Side-chain preferences of a minibinder against CheW

A phenylalanine on a loop of the bacterial chemotaxis protein CheW marks the site studied here, where it shares a largely hydrophobic surface with tyrosines, leucines and valines, interspersed with lysines. All structures and binding outcomes described below are computed, and none is measured.

The target sequence is: MSEKAVVFKINEEDYGIPISFVISIEKIPETNPIPQLPSFVKGIVKVRDELLPAIDLEELLYGSQLNLNEISRMIVLKTDKLSIGLFVREAKEIIDIPAELLKKVALMGYKKTKFFSGVANLEKGLITMIDPDLLVESLENIDAIQEYVENYEMA

The starting binder, of 69 residues, is: NIFENPIVKIQDDVDHLLVAFFHYVLKETSAERLKNTGTSLLTDDDFVYIVEEMDKFQAFLEEKLAAAQ

A model of the two together, with the target as the first chain:
Amino acid sequence: MSEKAVVFKINEEDYGIPISFVISIEKIPETNPIPQLPSFVKGIVKVRDELLPAIDLEELLYGSQLNLNEISRMIVLKTDKLSIGLFVREAKEIIDIPAELLKKVALMGYKKTKFFSGVANLEKGLITMIDPDLLVESLENIDAIQEYVENYEMA
Amino acid sequence: NIFENPIVKIQDDVDHLLVAFFHYVLKETSAERLKNTGTSLLTDDDFVYIVEEMDKFQAFLEEKLAAAQ
């Protein structure tokens, strides 16, 4: 069996997210910083009548803000806890990953890698797979982020 | 910045190093495999090696952090 994944670039590395989590891939919108929230939350954005936080994944993983350019994208994800927009350096392609080529690695004990669900071991290269439910659950101050989004809609 | 805390910042730097090291070991192992065998495909033993290197690096960082206290 295989799983379709969106492949994207953060820093110089290829990452993948199962397509079942992906709502859309969009140009990065204008955002305004939110002083009450961690700096990796770049703002609140509206996608198809839903408000959701925009997250700079390069900042989250590597500590440096993404340098936005014309190829940068926001991947909109639906997760169990909270839908998010994820800023990426480039959204490269959608591929099929055969289950036998997906190596699940035991990195769950590391704070920033515990949401790496495995590595796709492909001839064309290695792709670090991310579990979006685990990613969102692991975000620093996730409850405050969720509350801010909920109150933003009411204001 | 309201989220700047020296202790939290030091811990964040360690976490970012672990992400970078993971990809470094992945890339180096893949490059060595390609050079030696003509394919970049990693074996199960290669993944065992990668996990072991991550554990070693984590232990090294934890030792250095503890010694700094």
């Amino acid at each position: 069996m295989s799983e379709k994944a969106v492949v994207f670039k953060i820093n110089e590395e290829d990452y993948g997210i199962p397509i079942s989590f992906v709502i859309s891939i969009e140009k990065i919108p204008e955002t305004n910083p939110i002083p009450q929230l961690p700096s990796f939350v770049k703002g609140i954005v509206k996608v198809r009548d839903e408000l959701l936080p925009a997250i700079d994944l390069e900042e989250l993983l590597y500590g440096s803000q993404l340098n936005l350019n014309e190829i940068s994208r926001m991947i909109v994800l639906k997760t169990d806890k909270l839908s998010i927009g994820l800023f990426v350096r480039e959204a490269k392609e959608i591929i099929d990953i055969p289950a036998e080529l997906l190596k699940k690695v035991a990195l769950m004990g590391y704070k920033k890698t515990k949401f790496f669900s495995g590595v796709a071991n492909l001839e064309k290269g290695l792709i670090t797979m991310i579990d979006p439910d685990l990613l969102v659950e692991s975000l620093e101050n996730i409850d405050a982020i969720q509350e801010y989004v909920e109150n933003y809609e009411m204001a | 910045n309201i989220f700047e805390n020296p202790i939290v910042k030091i811990q964040d730097d360690v976490d970012h190093l672990l992400v970078a090291f993971f990809h470094y070991v992945l890339k180096e192992t893949s490059a060595e495999r390609l050079k030696n065998t003509g394919t970049s495909l990693l074996t199960d033993d290669d993944f065992v090696y990668i996990v072991e290197e991550m554990d070693k690096f984590q232990a090294f960082l934890e030792e250095k952090l503890a010694a700094a206290q």

The binder's first helix lies against target Tyr62, Phe116 and Tyr15, a connecting loop meets target Asn121, and the second helix runs from target Lys103 to Tyr110. Each candidate is made from, and compared with, the parent sequence, meaning the best design so far.

The predicted effect on affinity of valine in place of Ile7 and alanine in place of Phe47 is negligible, and the parent sequence stands. Binder position 7 has no lasting contact. Binder Phe47 rests against target Lys103, Val105, Val119 and Asn121, whereas alanine only grazes the surface. The neighbouring binder loop trades its hydrogen bonding to target Asn121 from Leu42 to Ser40, which may compensate.

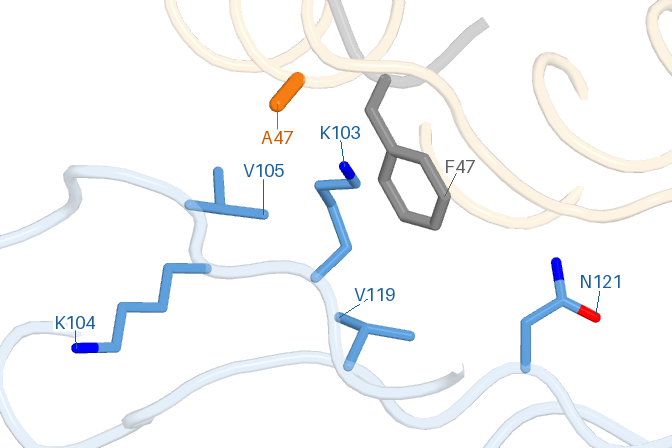
Alanine in place of binder Phe47 is shown near target Lys103, Val105 and Asn121, with the old side chain gray, the new one orange and target residues blue. Throughout, dashed lines are the polar contacts of just the one model drawn; the text goes by what most predictions agree on, which may be fewer bonds.

With methionine in place of His16 and glutamate in place of Val19, the modelled interaction is greatly weakened, and both edits are discarded. In the parent sequence these first-helix residues touch target Leu61 and Tyr62, and the histidine hydrogen-bonds to the backbone of target Leu60. The candidate cannot be placed reliably. Burying a carboxylate among hydrophobic groups is a plausible cause, although the edits are not separated.

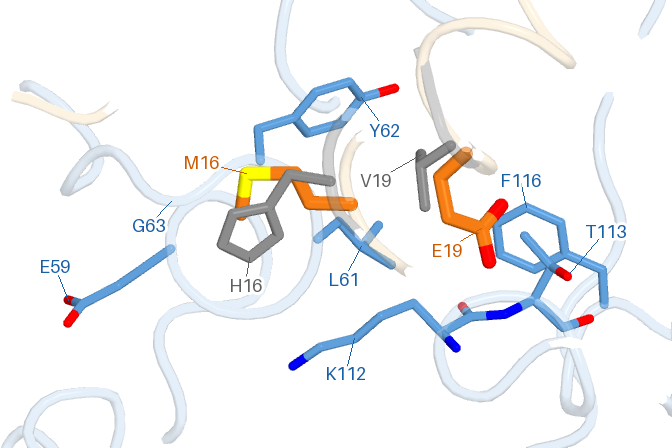
Methionine in place of binder His16 and glutamate in place of Val19 are laid onto the earlier pose, beside target Leu61, Tyr62 and Lys112.

A candidate with threonine in place of His16 and leucine in place of Phe22 is predicted to perform worse than the parent sequence, and is dropped. Threonine keeps target Tyr62 and hydrogen-bonds to target Lys112, but gives up target Leu60, Leu61 and Gly63. Leucine still meets target Leu107 and Phe116 but no longer Val119. Either smaller side chain may fill its space less well.

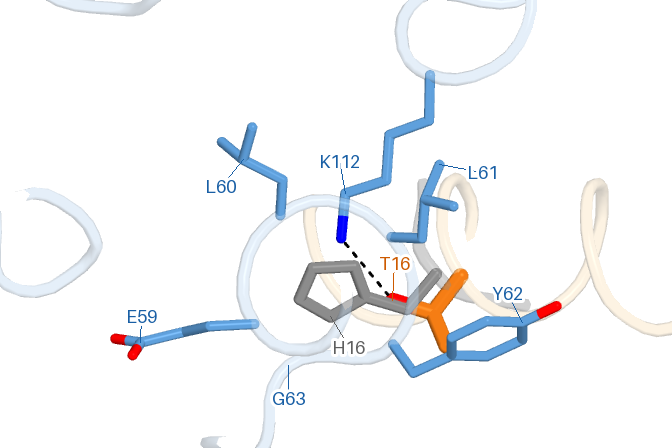
Threonine in place of binder His16 is shown with target Leu60, Tyr62 and Lys112.

Between the parent sequence and a candidate with arginine in place of Ala20 and histidine in place of Tyr49, the better predicted binder is the candidate, and both edits are carried forward. The alanine scarcely reaches target Tyr62, while arginine lies against it, as suits a long cationic side chain beside an aromatic ring. Binder position 49 has no stable contact either way, but its share in the gain cannot be excluded.

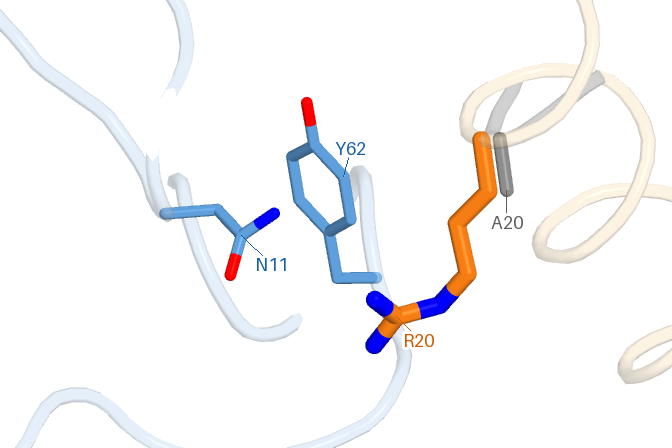
Arginine in place of binder Ala20 is shown with target Asn11 and Tyr62.

Given phenylalanine in place of His23, binding is expected to diminish, and the edit is not kept. Both rings contact target Glu13, Tyr15 and Phe116, but phenylalanine can only touch target Thr128, to which histidine hydrogen-bonds. Hydrogen bonds to target Leu60 and Glu123 also disappear, so the cost in this parent sequence may extend beyond the edited position.

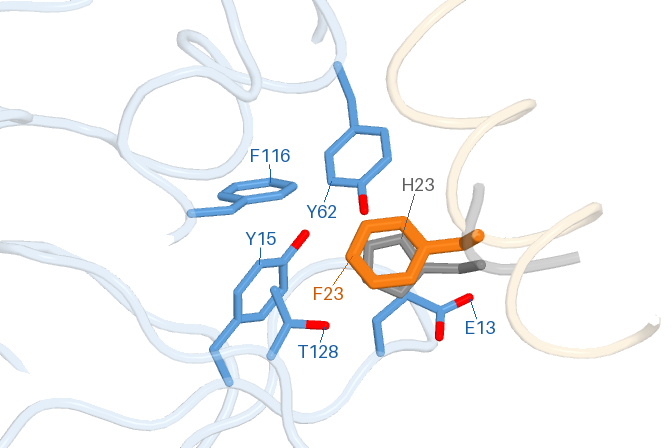
Phenylalanine in place of binder His23 is shown among target Glu13, Tyr15, Phe116 and Thr128.

The computed effect on affinity of arginine in place of Leu42 is strongly detrimental, so leucine stays. From the binder's loop, leucine covers target Leu126 and makes a backbone hydrogen bond to target Asn121. Arginine does neither, merely brushing target Leu101, Lys103 and Asn121. Its charge probably suits neither the hydrophobic patch nor the nearby lysine.

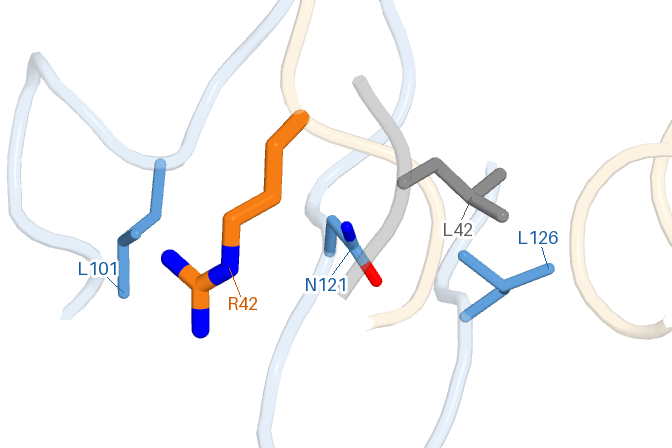
Arginine in place of binder Leu42 is shown with target Leu101, Asn121 and Leu126.

With asparagine in place of His16 and histidine in place of Asp44, the predicted interaction is weakened, and neither edit is retained. Like threonine, asparagine keeps target Tyr62 and bonds to target Lys112 while losing the target backbone at Leu60. The other edit removes a salt bridge to target Lys103 and puts nothing in its place. Either loss could be responsible.

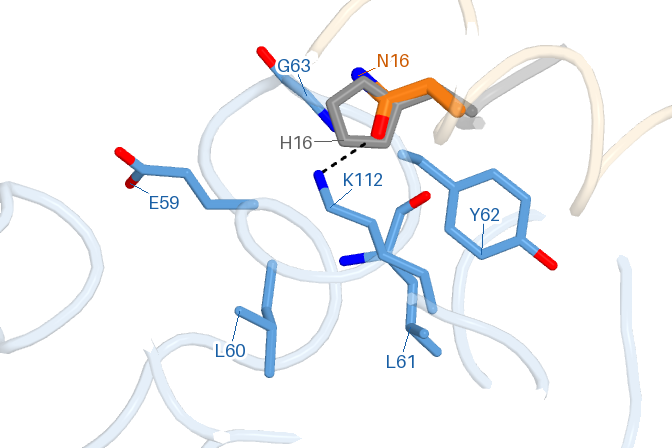
Asparagine in place of binder His16 is shown with target Leu60, Tyr62 and Lys112.

A candidate with lysine in place of Asp45 is predicted to outperform the parent sequence, and replaces it. Neither side chain at this second-helix position holds a contact with the target, so contacts do not explain the gain. The charge reversal may ease repulsion within an acidic stretch of the binder.

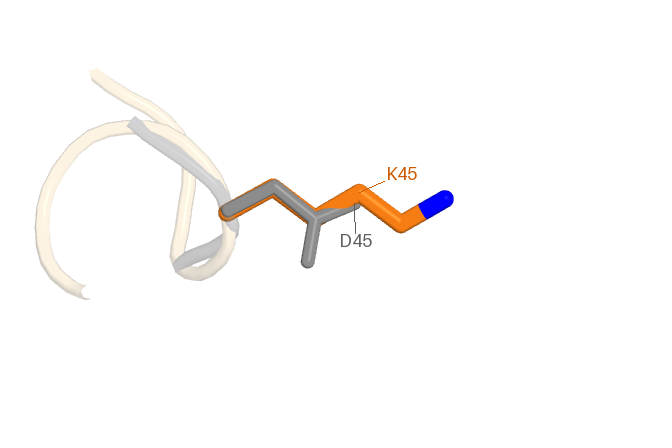
Lysine in place of binder Asp45 is shown, with no target residue near enough to draw.

Of the parent sequence and a candidate with phenylalanine in place of His23 and asparagine in place of Arg33, the better modelled binder is by far the parent sequence, which is kept. The hydrogen bond to target Thr128 is again lost, and binder Val19 and Phe22 part from target Phe116 and Tyr110, respectively. Binder position 33 has no persistent contact in either form, leaving the size of the penalty unclear in origin.

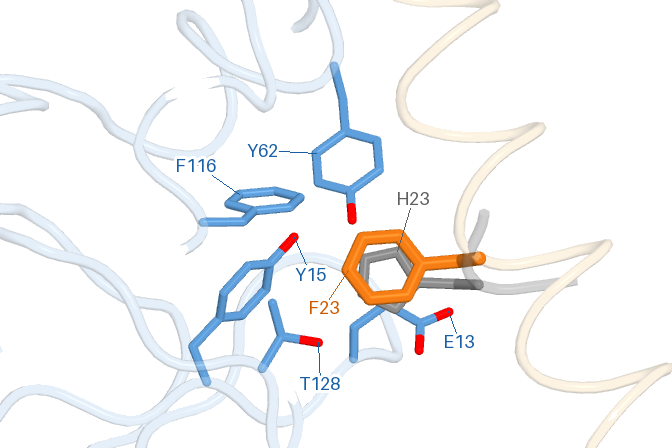
Phenylalanine in place of binder His23 is shown beside target Tyr15, Phe116 and Thr128.

Given valine in place of Arg20, weaker binding is expected, and arginine remains. In the current parent sequence, arginine both leans on target Tyr62 and hydrogen-bonds to its backbone. Valine preserves only the packing; the binder shifts, and its His16 loses the bond to target Leu60. Together with the earlier alanine, this suggests that reach and a polar tip are useful here.

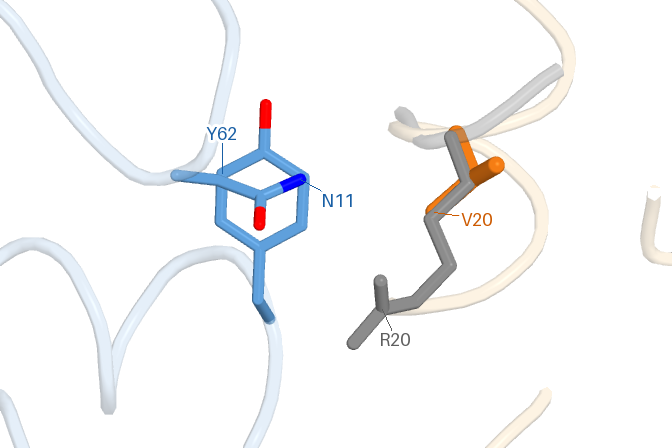
Valine in place of binder Arg20 is shown with target Asn11 and Tyr62.

The predicted effect on affinity of phenylalanine in place of His23 and alanine in place of Phe47 is detrimental, and the pair is set aside. The new ring cannot hydrogen-bond to target Thr128, while alanine retains target Lys103 but relinquishes Met108, Val119 and Asn121. The binder also moves on the target, and the loss cannot be assigned to either edit alone.

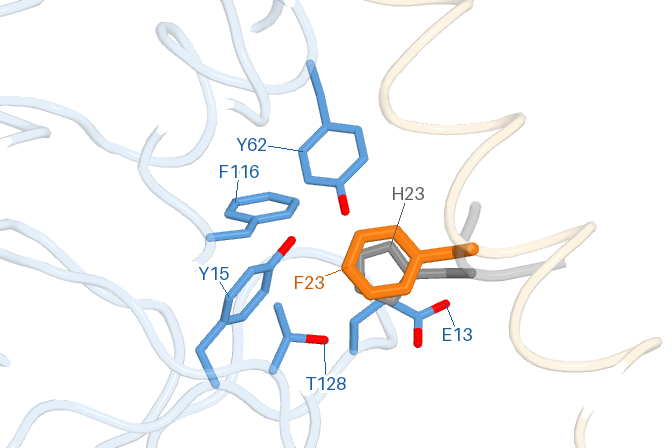
Phenylalanine in place of binder His23 is shown near target Glu13, Tyr62 and Thr128.

With threonine in place of Ile10 and alanine in place of Phe47, the modelled interaction is strengthened, and this candidate becomes the parent sequence. Alanine again keeps only target Lys103, and binder position 10, in a loop, has no settled contact before or after. The binder shifts, bringing its Asp15 against target Lys111 and Lys112 and its Val19 against target Leu61, and taking its Asp12 away from the like-charged target Glu140. This reseating may explain the gain, which belongs to the two edits jointly.

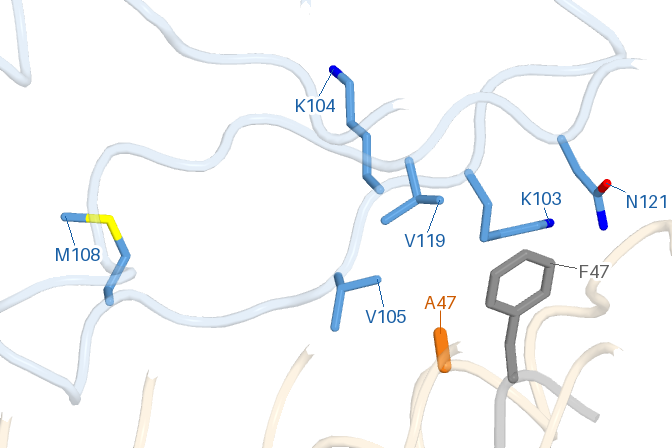
Alanine in place of binder Phe47 is shown with target Lys103, Met108, Val119 and Asn121.

A candidate with phenylalanine in place of His23 and glycine in place of Ser40 is predicted to perform on par with the parent sequence, which stays. Phenylalanine preserves the ring packing but forfeits hydrogen bonds to target Tyr15 and Thr128. Glycine keeps the backbone bond to target Asn121 while losing the side-chain one. A new contact between binder Ala47 and target Val105 may offset these losses.

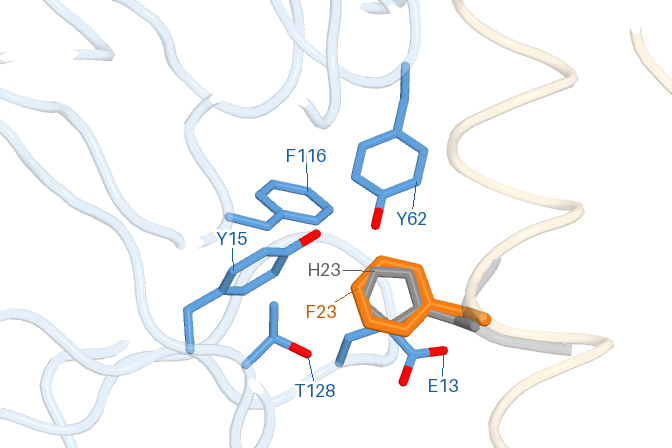
Phenylalanine in place of binder His23 is shown with target Tyr15, Tyr62 and Thr128.

Between the parent sequence and a candidate with proline in place of Phe22 and methionine in place of Leu41, predicted binding favors the parent sequence by a wide margin, and both edits are dropped. The phenylalanine sits against target Leu107, Phe116 and Val119, and the leucine against target Leu101; the candidate has no dependable bound arrangement. Proline is the likelier cause, since it removes a large hydrophobic ring and tends to break helices, but it is not tested alone.

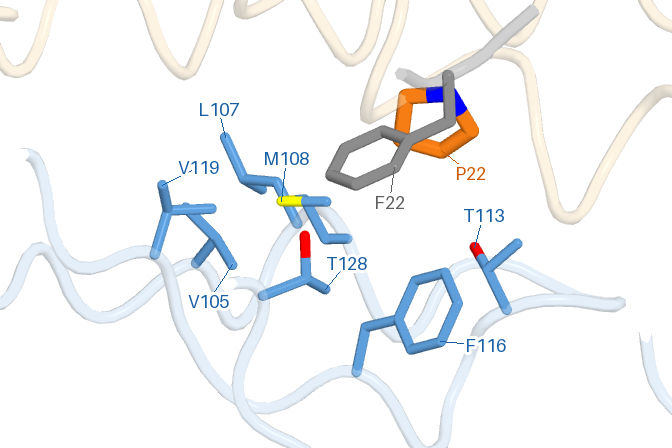
Proline in place of binder Phe22 is shown among target Leu107, Phe116 and Val119.

Given phenylalanine in place of His23 and asparagine in place of Arg33 in the present parent sequence, binding is expected to be essentially unaltered, and the edits are not adopted. Hydrogen bonds to target Tyr15 and Thr128 vanish, binder position 33 stays out of contact, and binder Ala47 exchanges target Lys103 for Val105. The same pair is very costly in an earlier parent sequence, so its effect appears to depend on how the binder is seated.

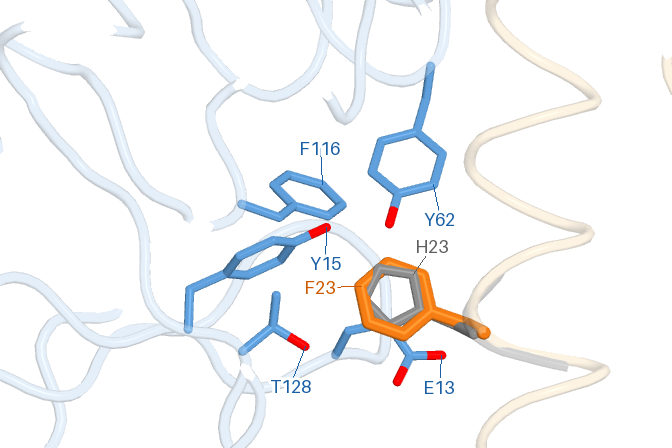
Phenylalanine in place of binder His23 is shown beside target Glu13, Phe116 and Thr128.

The computed effect on affinity of valine in place of Ile7 and phenylalanine in place of His23 is about nil, and the parent sequence is unchanged. Binder position 7 still has no regular partner. The new ring packs without the histidine's hydrogen bonds, and binder Ala47 once more meets target Val105, consistent with a pose that tolerates either ring.

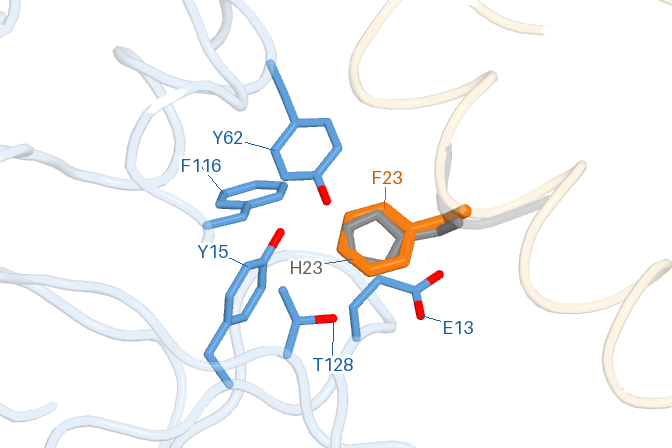
Phenylalanine in place of binder His23 is shown with target Glu13, Tyr15 and Phe116.

With tryptophan in place of Val19, the predicted interaction is severely weakened, and valine is retained. Valine fits against target Leu61, Tyr62 and Lys112. Tryptophan also reaches target Tyr15, Thr113, Phe115 and Phe116 and hydrogen-bonds to both tyrosines, yet binder Asp15, His16 and Ser40 lose contacts with target Lys111, Leu61 and Asn121, respectively. The bulky indole probably crowds a space sized for a small residue, so added contacts need not mean a better fit.

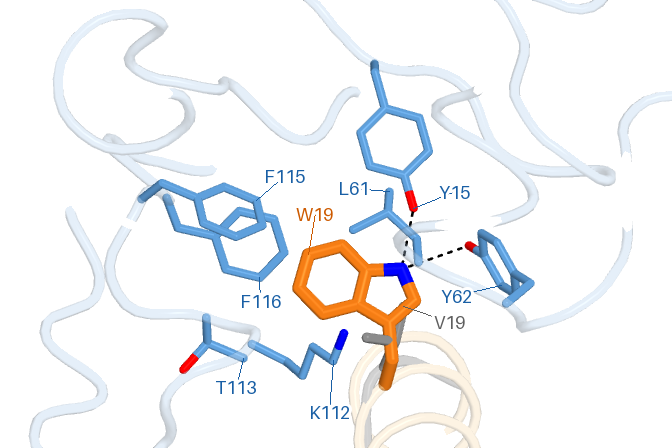
Tryptophan in place of binder Val19 is shown among target Tyr15, Leu61, Tyr62 and Phe116.

The best design overall carries threonine in place of Ile10, arginine in place of Ala20, lysine in place of Asp45, alanine in place of Phe47 and histidine in place of Tyr49. It is predicted to bind far better than the starting design, and its interface is modelled with confidence.

Its sequence is: NIFENPIVKTQDDVDHLLVRFFHYVLKETSAERLKNTGTSLLTDKDAVHIVEEMDKFQAFLEEKLAAAQ

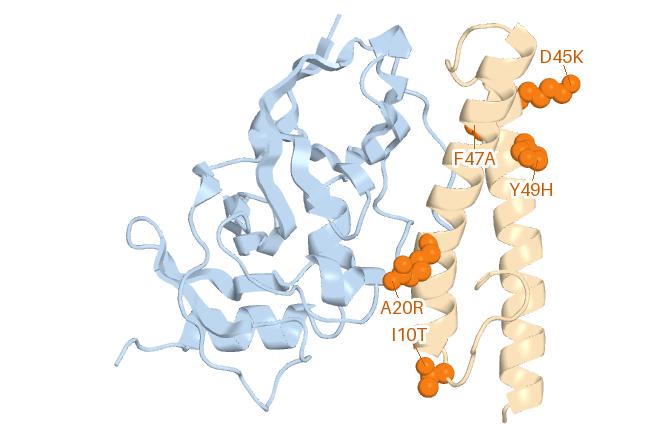
The final complex is shown with the target pale blue, the binder pale orange and the side chains that differ from the start as orange spheres.

Against CheW, the predictions favor a first helix with histidine at 16 and a small hydrophobic residue at 19 beside target Leu61 and Tyr62, arginine at 20 along that same tyrosine, and phenylalanine at 22 against target Leu107, Phe116 and Val119. Histidine is the safer ring at binder position 23, where it can hydrogen-bond to target Tyr15 and Thr128; phenylalanine is tolerated only in the final background. In the binder's loop, leucine is preferred to arginine at 42. Along the second helix, binder Asp44 pairs with target Lys103, position 47 need not be large, and lysine is favored over aspartate at 45 without any direct contact. Binder Leu26 on target Val119 and Leu126, binder Lys27 on target Glu13, and binder Met54, Asp55 and Gln58 on target Tyr110 also carry the interface, though no edit tests them.

The predictions disfavor bulk at binder position 19, a short side chain at 20 and arginine at 42. On the less certain evidence of paired edits, they also disfavor charge at 19, smaller polar residues at 16, and leucine or proline at 22.